The target is a RimJ/RimL family protein N-acetyltransferase from Nonomuraea.

Target sequence: MSTRRLELRPAGLSDLGVLVQHWNDPQVRRYLFDDREVSPKLAETLLRDSEADFARHGYGLWKVVKDDVLIGVCGLRRRGEERVEILYSLDPGHWGAGLAAEAAEAVLGAGRRARLTEVLIETDDGNLASHRLADRLGAVFEGAADGRRRYTLTL

Starting nanobody, numbered sequentially along the chain: QVQLVESGGGLVQAGGSLRLSCAASGFTSRIGLMGWYRQAPGKEREFVAAILTVIGETYYADSVKGRFTISRDNAKNTVYLQMNSLKPEDTAVYYCAVNPELFRRLRPSNLYWGQGTQVTVSS

A model of the two together, with the target as the first chain:
């Protein structure tokens, strides 16, 4: 998928090394993984799950590429038995330029083509940038618990 | 339908051991994290231990490190909590919990819960 500034391609096992580094960036890991270290085994599991999701559903984790550089990930993943969650992370050097919203809009388009009717956004109370992103995307606040906020996006 | 079935609770004297089991069924997606919370009377549920079922990585609350061991049997979608050197402070209802996602730790609002099993440690 292409946007004004970005290319989004399915993330795969060839991206393992770069994604281990990206996901272990302290600012990325803090919100996406609750500050849990991301082992190569965990990262490989996430990528294999994404490959299966693409084959089964037509959605998964996309690497976000700007100027031929992988700058992050944006994607859709099953959350529990009934929900699908949108996930996104960019390298900190690319924050504040609307790139997360641009990537998320493309990913939501793929969700609509896969016939999803809604997606979940969940973010920590302290992640104000992610709260603003949820608002920009038109997500509806669903509730808060355990230091996290949930939003629902209707597709 | 999603089901979590705990077993192995009971009454034990301080210094003793118990082994809890939790079998999961009815999930259509692969189970990510399985683990245990506990709730003593008048207190909030607290995290005890968890395991990433696919890769075997384990996590423990500081209060149980060295005394409790979590393990798995993926063929049965079952996790075990071996509780050794039990103290009266370990008295609680122990709840099995499942988080199907791999991106986040176990937090109460994100979990599927079992019905709980009582553990009572007498002095």
């Amino acid at each position: 998928m292409s946007t004004r500034r970005l290319e989004l391609r399915p993330a795969g096992l060839s991206d393992l090394g770069v994604l281990v580094q990206h996901w272990n960036d302290p600012q990325v890991r803090r919100y996406l993984f609750d500050d849990r270290e991301v082992s190569p085994k965990l990262a490989e599991t996430l990528l294999r799950d994404s490959e299966a999701d693409f084959a089964r559903h037509g959605y998964g984790l996309w690497k976000v590429v700007k100027d031929d550089v992988l700058i992050g990930v944006c994607g859709l993943r099953r959350r529990g038995e009934e929900r699908v969650e949108i996930l996104y992370s960019l390298d900190p050097g690319h924050w504040g330029a609307g790139l997360a919203a641009e990537a998320a809009e493309a990913v939501l388009g793929a969700g609509r083509r896969a016939r999803l009717t809604e997606v979940l956004i969940e973010t920590d109370d302290g992640n104000l940038a992610s709260h603003r992103l949820a608002d920009r995307l038109g997500a509806v606040f669903e509730g808060a618990a355990d230091g996290r906020r949930r939003y629902t996006l209707t597709l | 339908q999603v089901q979590l079935v705990e077993s192995g609770g009971g009454l034990v004297q301080a210094g003793g051991s118990l082994r809890l089991s939790c079998a999961a069924s009815g999930f259509t997606s692969r189970i990510g994290l399985m683990g245990w919370y506990r709730q003593a009377p008048g207190k909030e549920r607290e995290f005890v231990a968890a395991i990433l079922t696919v890769i075997g990585e384990t996590y423990y609350a500081d209060s149980v490190k060295g005394r409790f061991t979590i393990s798995r049997d993926n063929a049965k979608n079952t996790v075990y909590l071996q509780m050794n050197s039990l103290k009266p402070e370990d008295t609680a209802v122990y709840y099995c919990a499942v988080n199907p996602e791999l991106f986040r730790r176990l937090r109460p609002s994100n979990l599927y819960w079992g019905q709980g099993t009582q553990v009572t440690v007498s002095s």

All structures and binding outcomes described here are computed, not measured.

## Step 1: F103M

Phe103, in the nanobody's CDR3, sits among target residues Leu32, Phe33, Leu46, Leu61, Arg77 and Leu87. Methionine is predicted to be tolerated, but brings no gain and is not adopted. It reaches all of these except Leu61, suggesting that a flexible nonpolar chain can also fill this largely hydrophobic pocket.

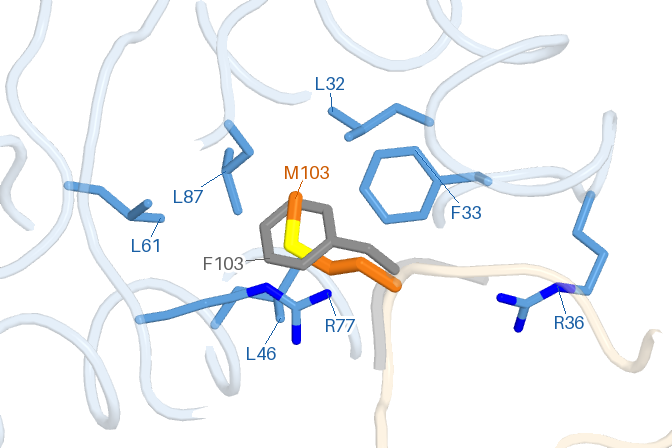
F103M, with the old side chain gray, the new one orange, and target residues including Leu32, Phe33 and Leu61 blue. These views use one predicted model apiece and draw its polar contacts as dashes; the description keeps to bonds found in a majority of the models.

## Step 2: T28W

Thr28 in CDR1 hydrogen-bonds to the target's Arg78 and Glu81. The tryptophan variant scores below the parent. It cannot be placed reliably on the target, so lost hydrogen bonds and excess bulk are only possible explanations.

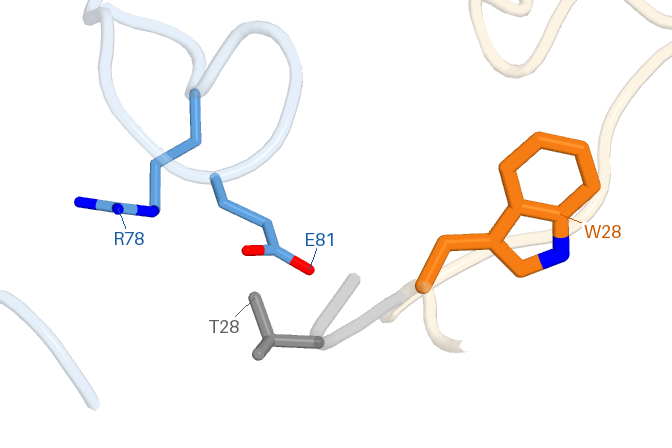
T28W beside target residues Arg78 and Glu81.

## Step 3: R107E

This mutation reverses the charge of CDR3's Arg107, which forms salt bridges with target Asp34 and Asp124 and lies against Asp146 and Arg148. Computed binding goes down. The resulting pose is uncertain, but the aspartates would plausibly repel a glutamate.

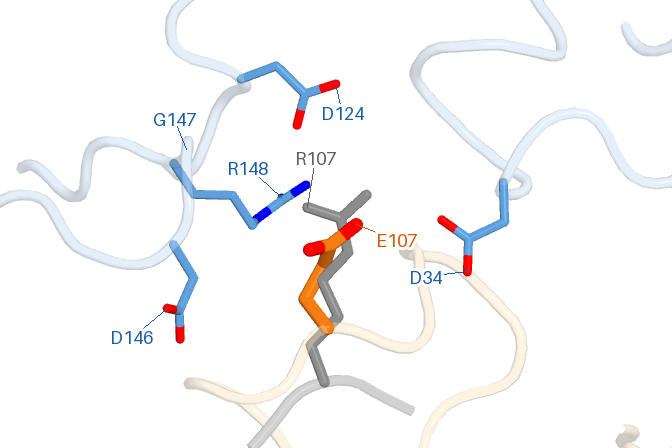
R107E with target residues Asp34, Asp124, Asp146 and Arg148.

## Step 4: F27R

Phe27 in CDR1 rests against the target's Glu81. With arginine in its place, predicted affinity is lower, despite the opportunity to pair charges. No dependable structure emerges to show why.

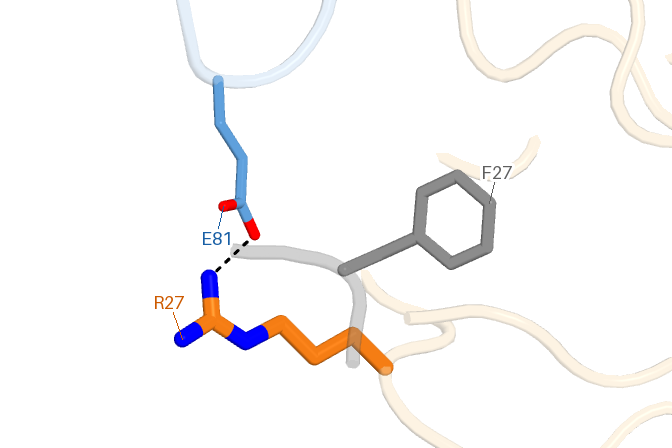
F27R next to the target's Glu81.

## Step 5: L106F

Leu106 in CDR3 makes no consistent contact with the target. Phenylalanine scores far above the parent, and L106F is carried forward. The new residue lies against target Asp34 and Arg36, and its backbone hydrogen-bonds to Asp34. A broad, flat ring probably covers this target loop better than leucine does, and aromatic faces generally associate well with arginine.

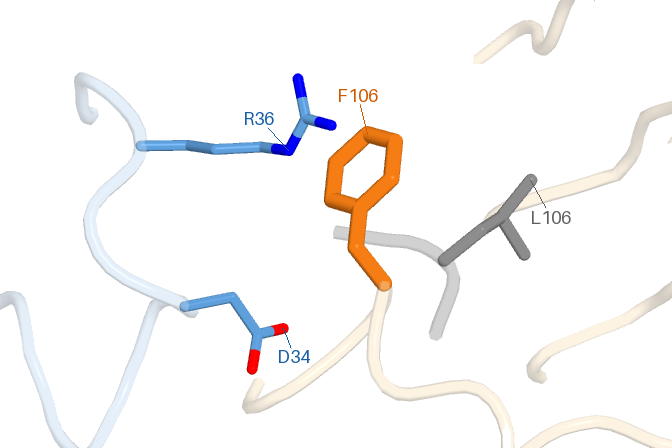
L106F near target Asp34 and Arg36, with the old binder superimposed on the new pose.

## Step 6: R105A

In the new parent, the adjacent CDR3 residue Arg105 hydrogen-bonds to target Asp34 through its backbone. Predicted binding is much stronger with alanine, so the parent now carries both R105A and L106F. The backbone bond survives, and no new contact accounts for the gain. Removing a long, unpaired side chain may ease crowding or repulsion in this arginine-rich binder loop.

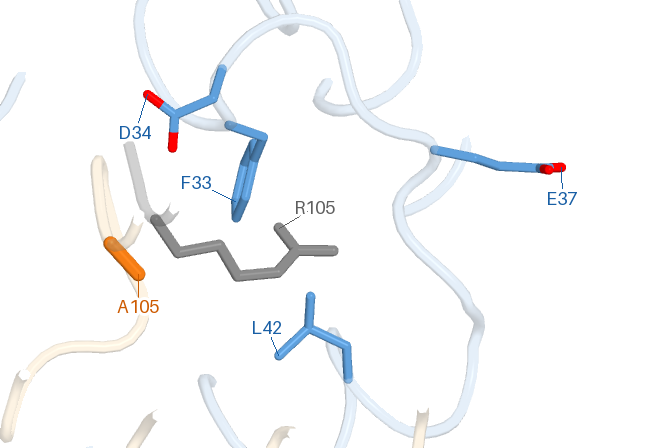
R105A with target residues Phe33, Asp34, Glu37 and Leu42.

## Step 7: E101F

Glu101 in CDR3 forms a salt bridge with target Arg77, leans on Arg79 and hydrogen-bonds to the backbone of Gly80. Phenylalanine is predicted to be damaging. The ring touches target Arg77 and Leu87, but this packing apparently cannot compensate for the lost polar interactions.

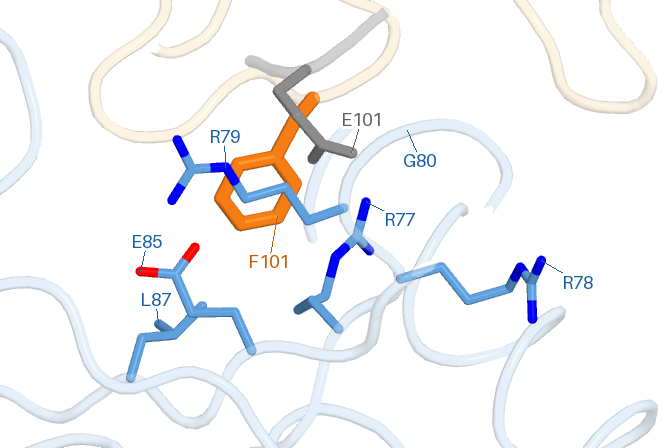
E101F among target residues Arg77, Arg79, Gly80 and Leu87.

## Step 8: F27N

Asparagine replaces CDR1's Phe27, which still lies against target Glu81. The variant scores below the parent. Asn27 makes its own hydrogen bond to Glu81, while the binder's Thr28 loses its bonds to that residue. The ring may help position CDR1 in a way that a small polar group cannot.

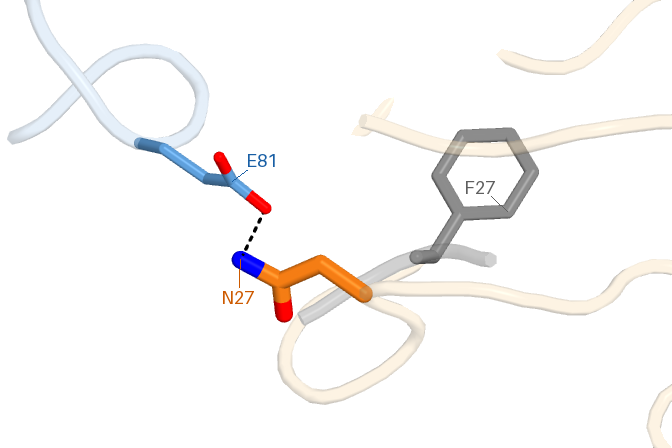
F27N alongside the target's Glu81.

## Step 9: F106D

The introduced Phe106 of CDR3 contacts target Asp34 and Arg36. On mutation to aspartate, computed binding goes down sharply. Asp106 keeps the backbone hydrogen bond and gains a salt bridge to Arg36, but brings negative charge close to Asp34. That repulsion and the loss of aromatic surface probably outweigh the new ion pair.

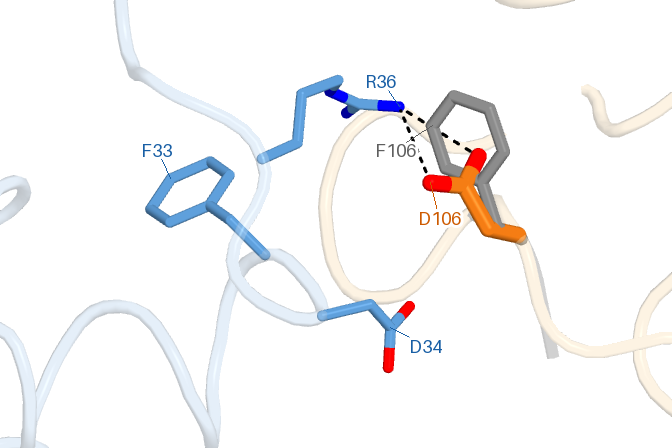
F106D with target residues Phe33, Asp34 and Arg36.

## Step 10: F103Y

This mutation adds a hydroxyl to CDR3's Phe103, whose pocket on the target now also includes Trp23. Predicted affinity is far lower. Tyr103 lacks the contacts with target Trp23 and Leu61, and the binder's Phe106 loses its hold on Asp34. Since methionine gives up Leu61 without penalty in the starting design, the likelier problem is a hydroxyl that fits the nonpolar pocket poorly and shifts the loop.

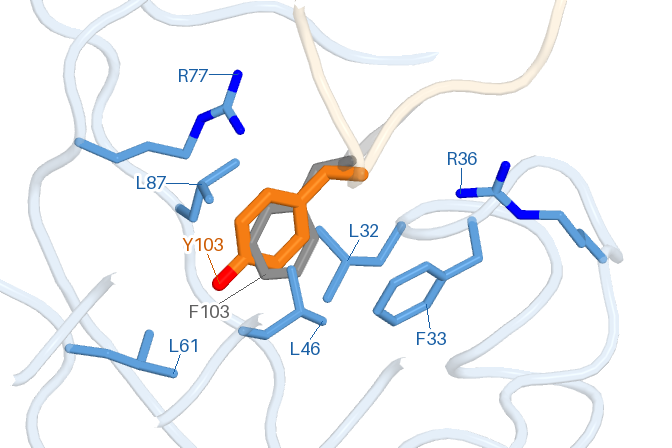
F103Y amid target residues Leu32, Phe33, Leu46, Leu61 and Leu87.

## Step 11: F27G

Glycine removes the Phe27 side chain that CDR1 presents to target Glu81. Predicted binding is weaker. Gly27 only grazes Glu81, and all three replacements at this position are consistent with a role for the ring in packing or in supporting the loop's shape.

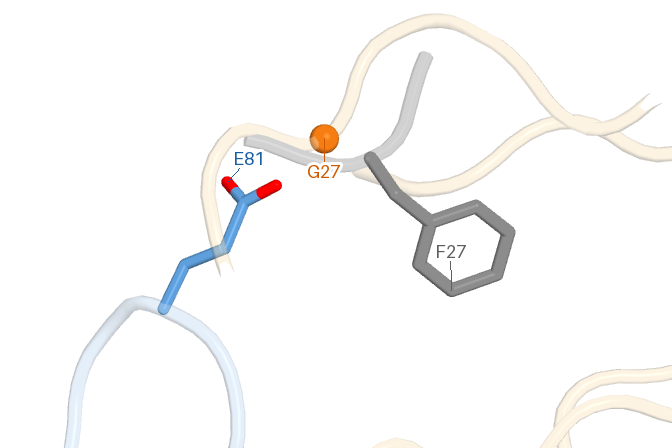
F27G and the target's Glu81.

## Step 12: N110Y

Asn110, late in CDR3, hydrogen-bonds to target Arg79 and Arg150. Tyrosine scores about level with the parent, which is retained. Tyr110 rests against target Arg79 and Glu122 and hydrogen-bonds to the latter, apparently an even exchange of interactions.

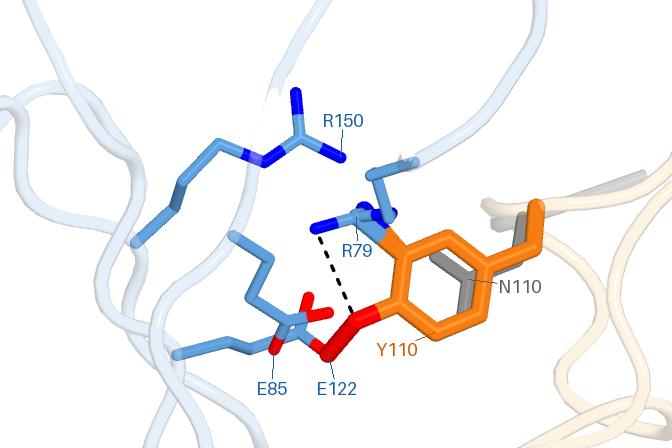
N110Y with target residues Arg79, Glu122 and Arg150.

## Step 13: P100R

Pro100 in CDR3 touches the target's Gly80. Arginine leaves predicted affinity essentially unchanged and is not carried forward. It preserves that contact and adds a salt bridge to target Glu81, but the binder's Thr28 loses its backbone bond to the same glutamate, which may cancel the benefit.

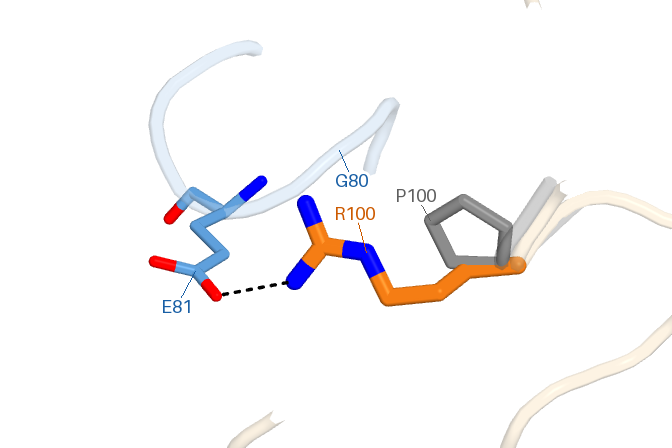
P100R beside target residues Gly80 and Glu81.

## Step 14: E101K

Lysine reverses the charge of CDR3's Glu101, the partner of target Arg77, Arg79 and Gly80. This variant scores far below the parent. Lys101 merely touches Arg77, with neither salt bridge nor hydrogen bond. Placing a positive charge near the target's arginines may explain why it costs more than neutral phenylalanine.

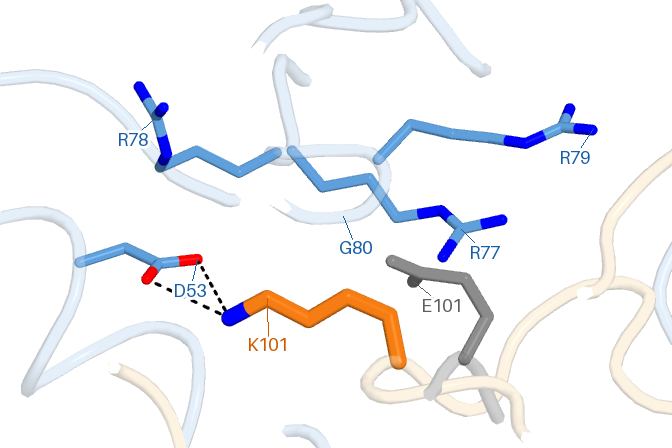
E101K with target residues Asp53, Arg77, Arg79 and Gly80.

## Step 15: N110P

Proline replaces CDR3's Asn110, whose hydrogen bonds reach target Arg79 and Arg150. Computed binding goes down. Pro110 has no lasting contact with the target, and the binder's Ser109 loses its backbone bond to target Asp146. Unlike tyrosine, proline offers no substitute interactions, and its rigidity may distort the loop.

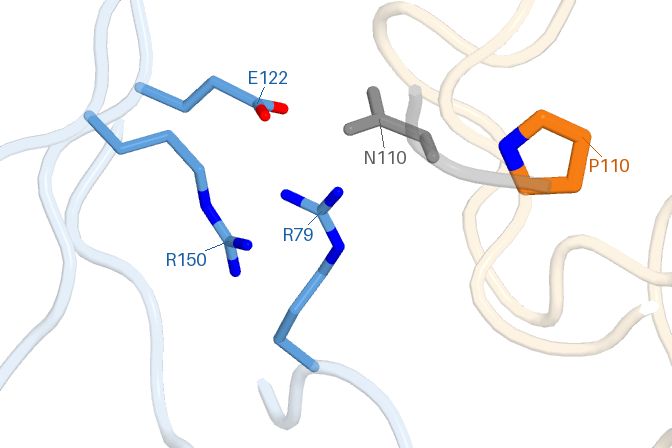
N110P near target residues Arg79, Glu122 and Arg150.

## Step 16: A105N

Ala105 in CDR3 holds target Asp34 through a backbone hydrogen bond. Mutation to asparagine is predicted to be damaging. Asn105 touches Asp34 but loses that bond. Because arginine also fares worse than alanine, a small side chain probably lets this segment settle best.

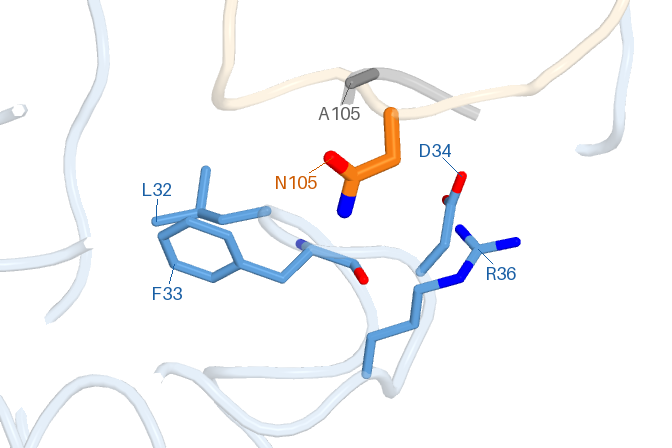
A105N with target residues Leu32, Phe33, Asp34 and Arg36.

## The resulting design and the target's preferences

The best design carries R105A and L106F. It scores far above the starting nanobody, and its interface is modelled with confidence.

Final sequence: QVQLVESGGGLVQAGGSLRLSCAASGFTSRIGLMGWYRQAPGKEREFVAAILTVIGETYYADSVKGRFTISRDNAKNTVYLQMNSLKPEDTAVYYCAVNPELFRAFRPSNLYWGQGTQVTVSS

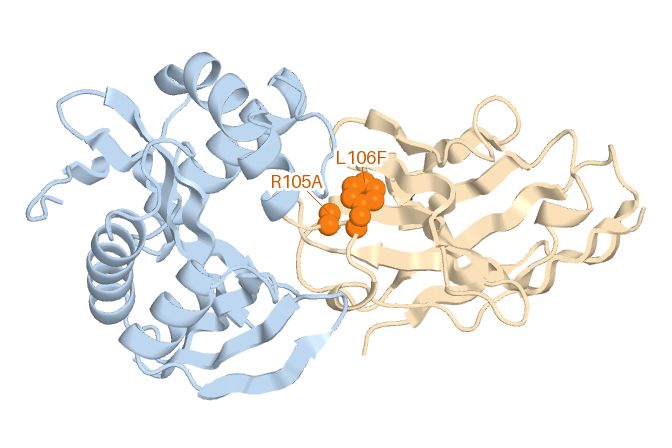
The final complex, with the target pale blue, the binder pale orange, and the R105A and L106F side chains as orange spheres.

The predictions favor an interface carried mainly by CDR3. Binder position 103 calls for a nonpolar side chain in the pocket around target Leu32, Phe33 and Leu46, with phenylalanine retained and methionine tolerated in the starting design. Position 101 favors glutamate opposite target Arg77. Along the target loop bearing Asp34 and Arg36, the large predicted gains come from a small residue at 105 and an aromatic ring at 106. In CDR1, Phe27 and Thr28 are preferred beside target Glu81, while CDR3 accepts arginine at 100 or tyrosine at 110 without benefit.

The predictions most strongly disfavor lysine at 101, tyrosine at 103 and aspartate at 106. They also argue against phenylalanine at 101, charge reversal at 107 and proline at 110. On this surface, a new hydrogen bond or salt bridge is not expected to help when it comes at the expense of existing packing or backbone bonds.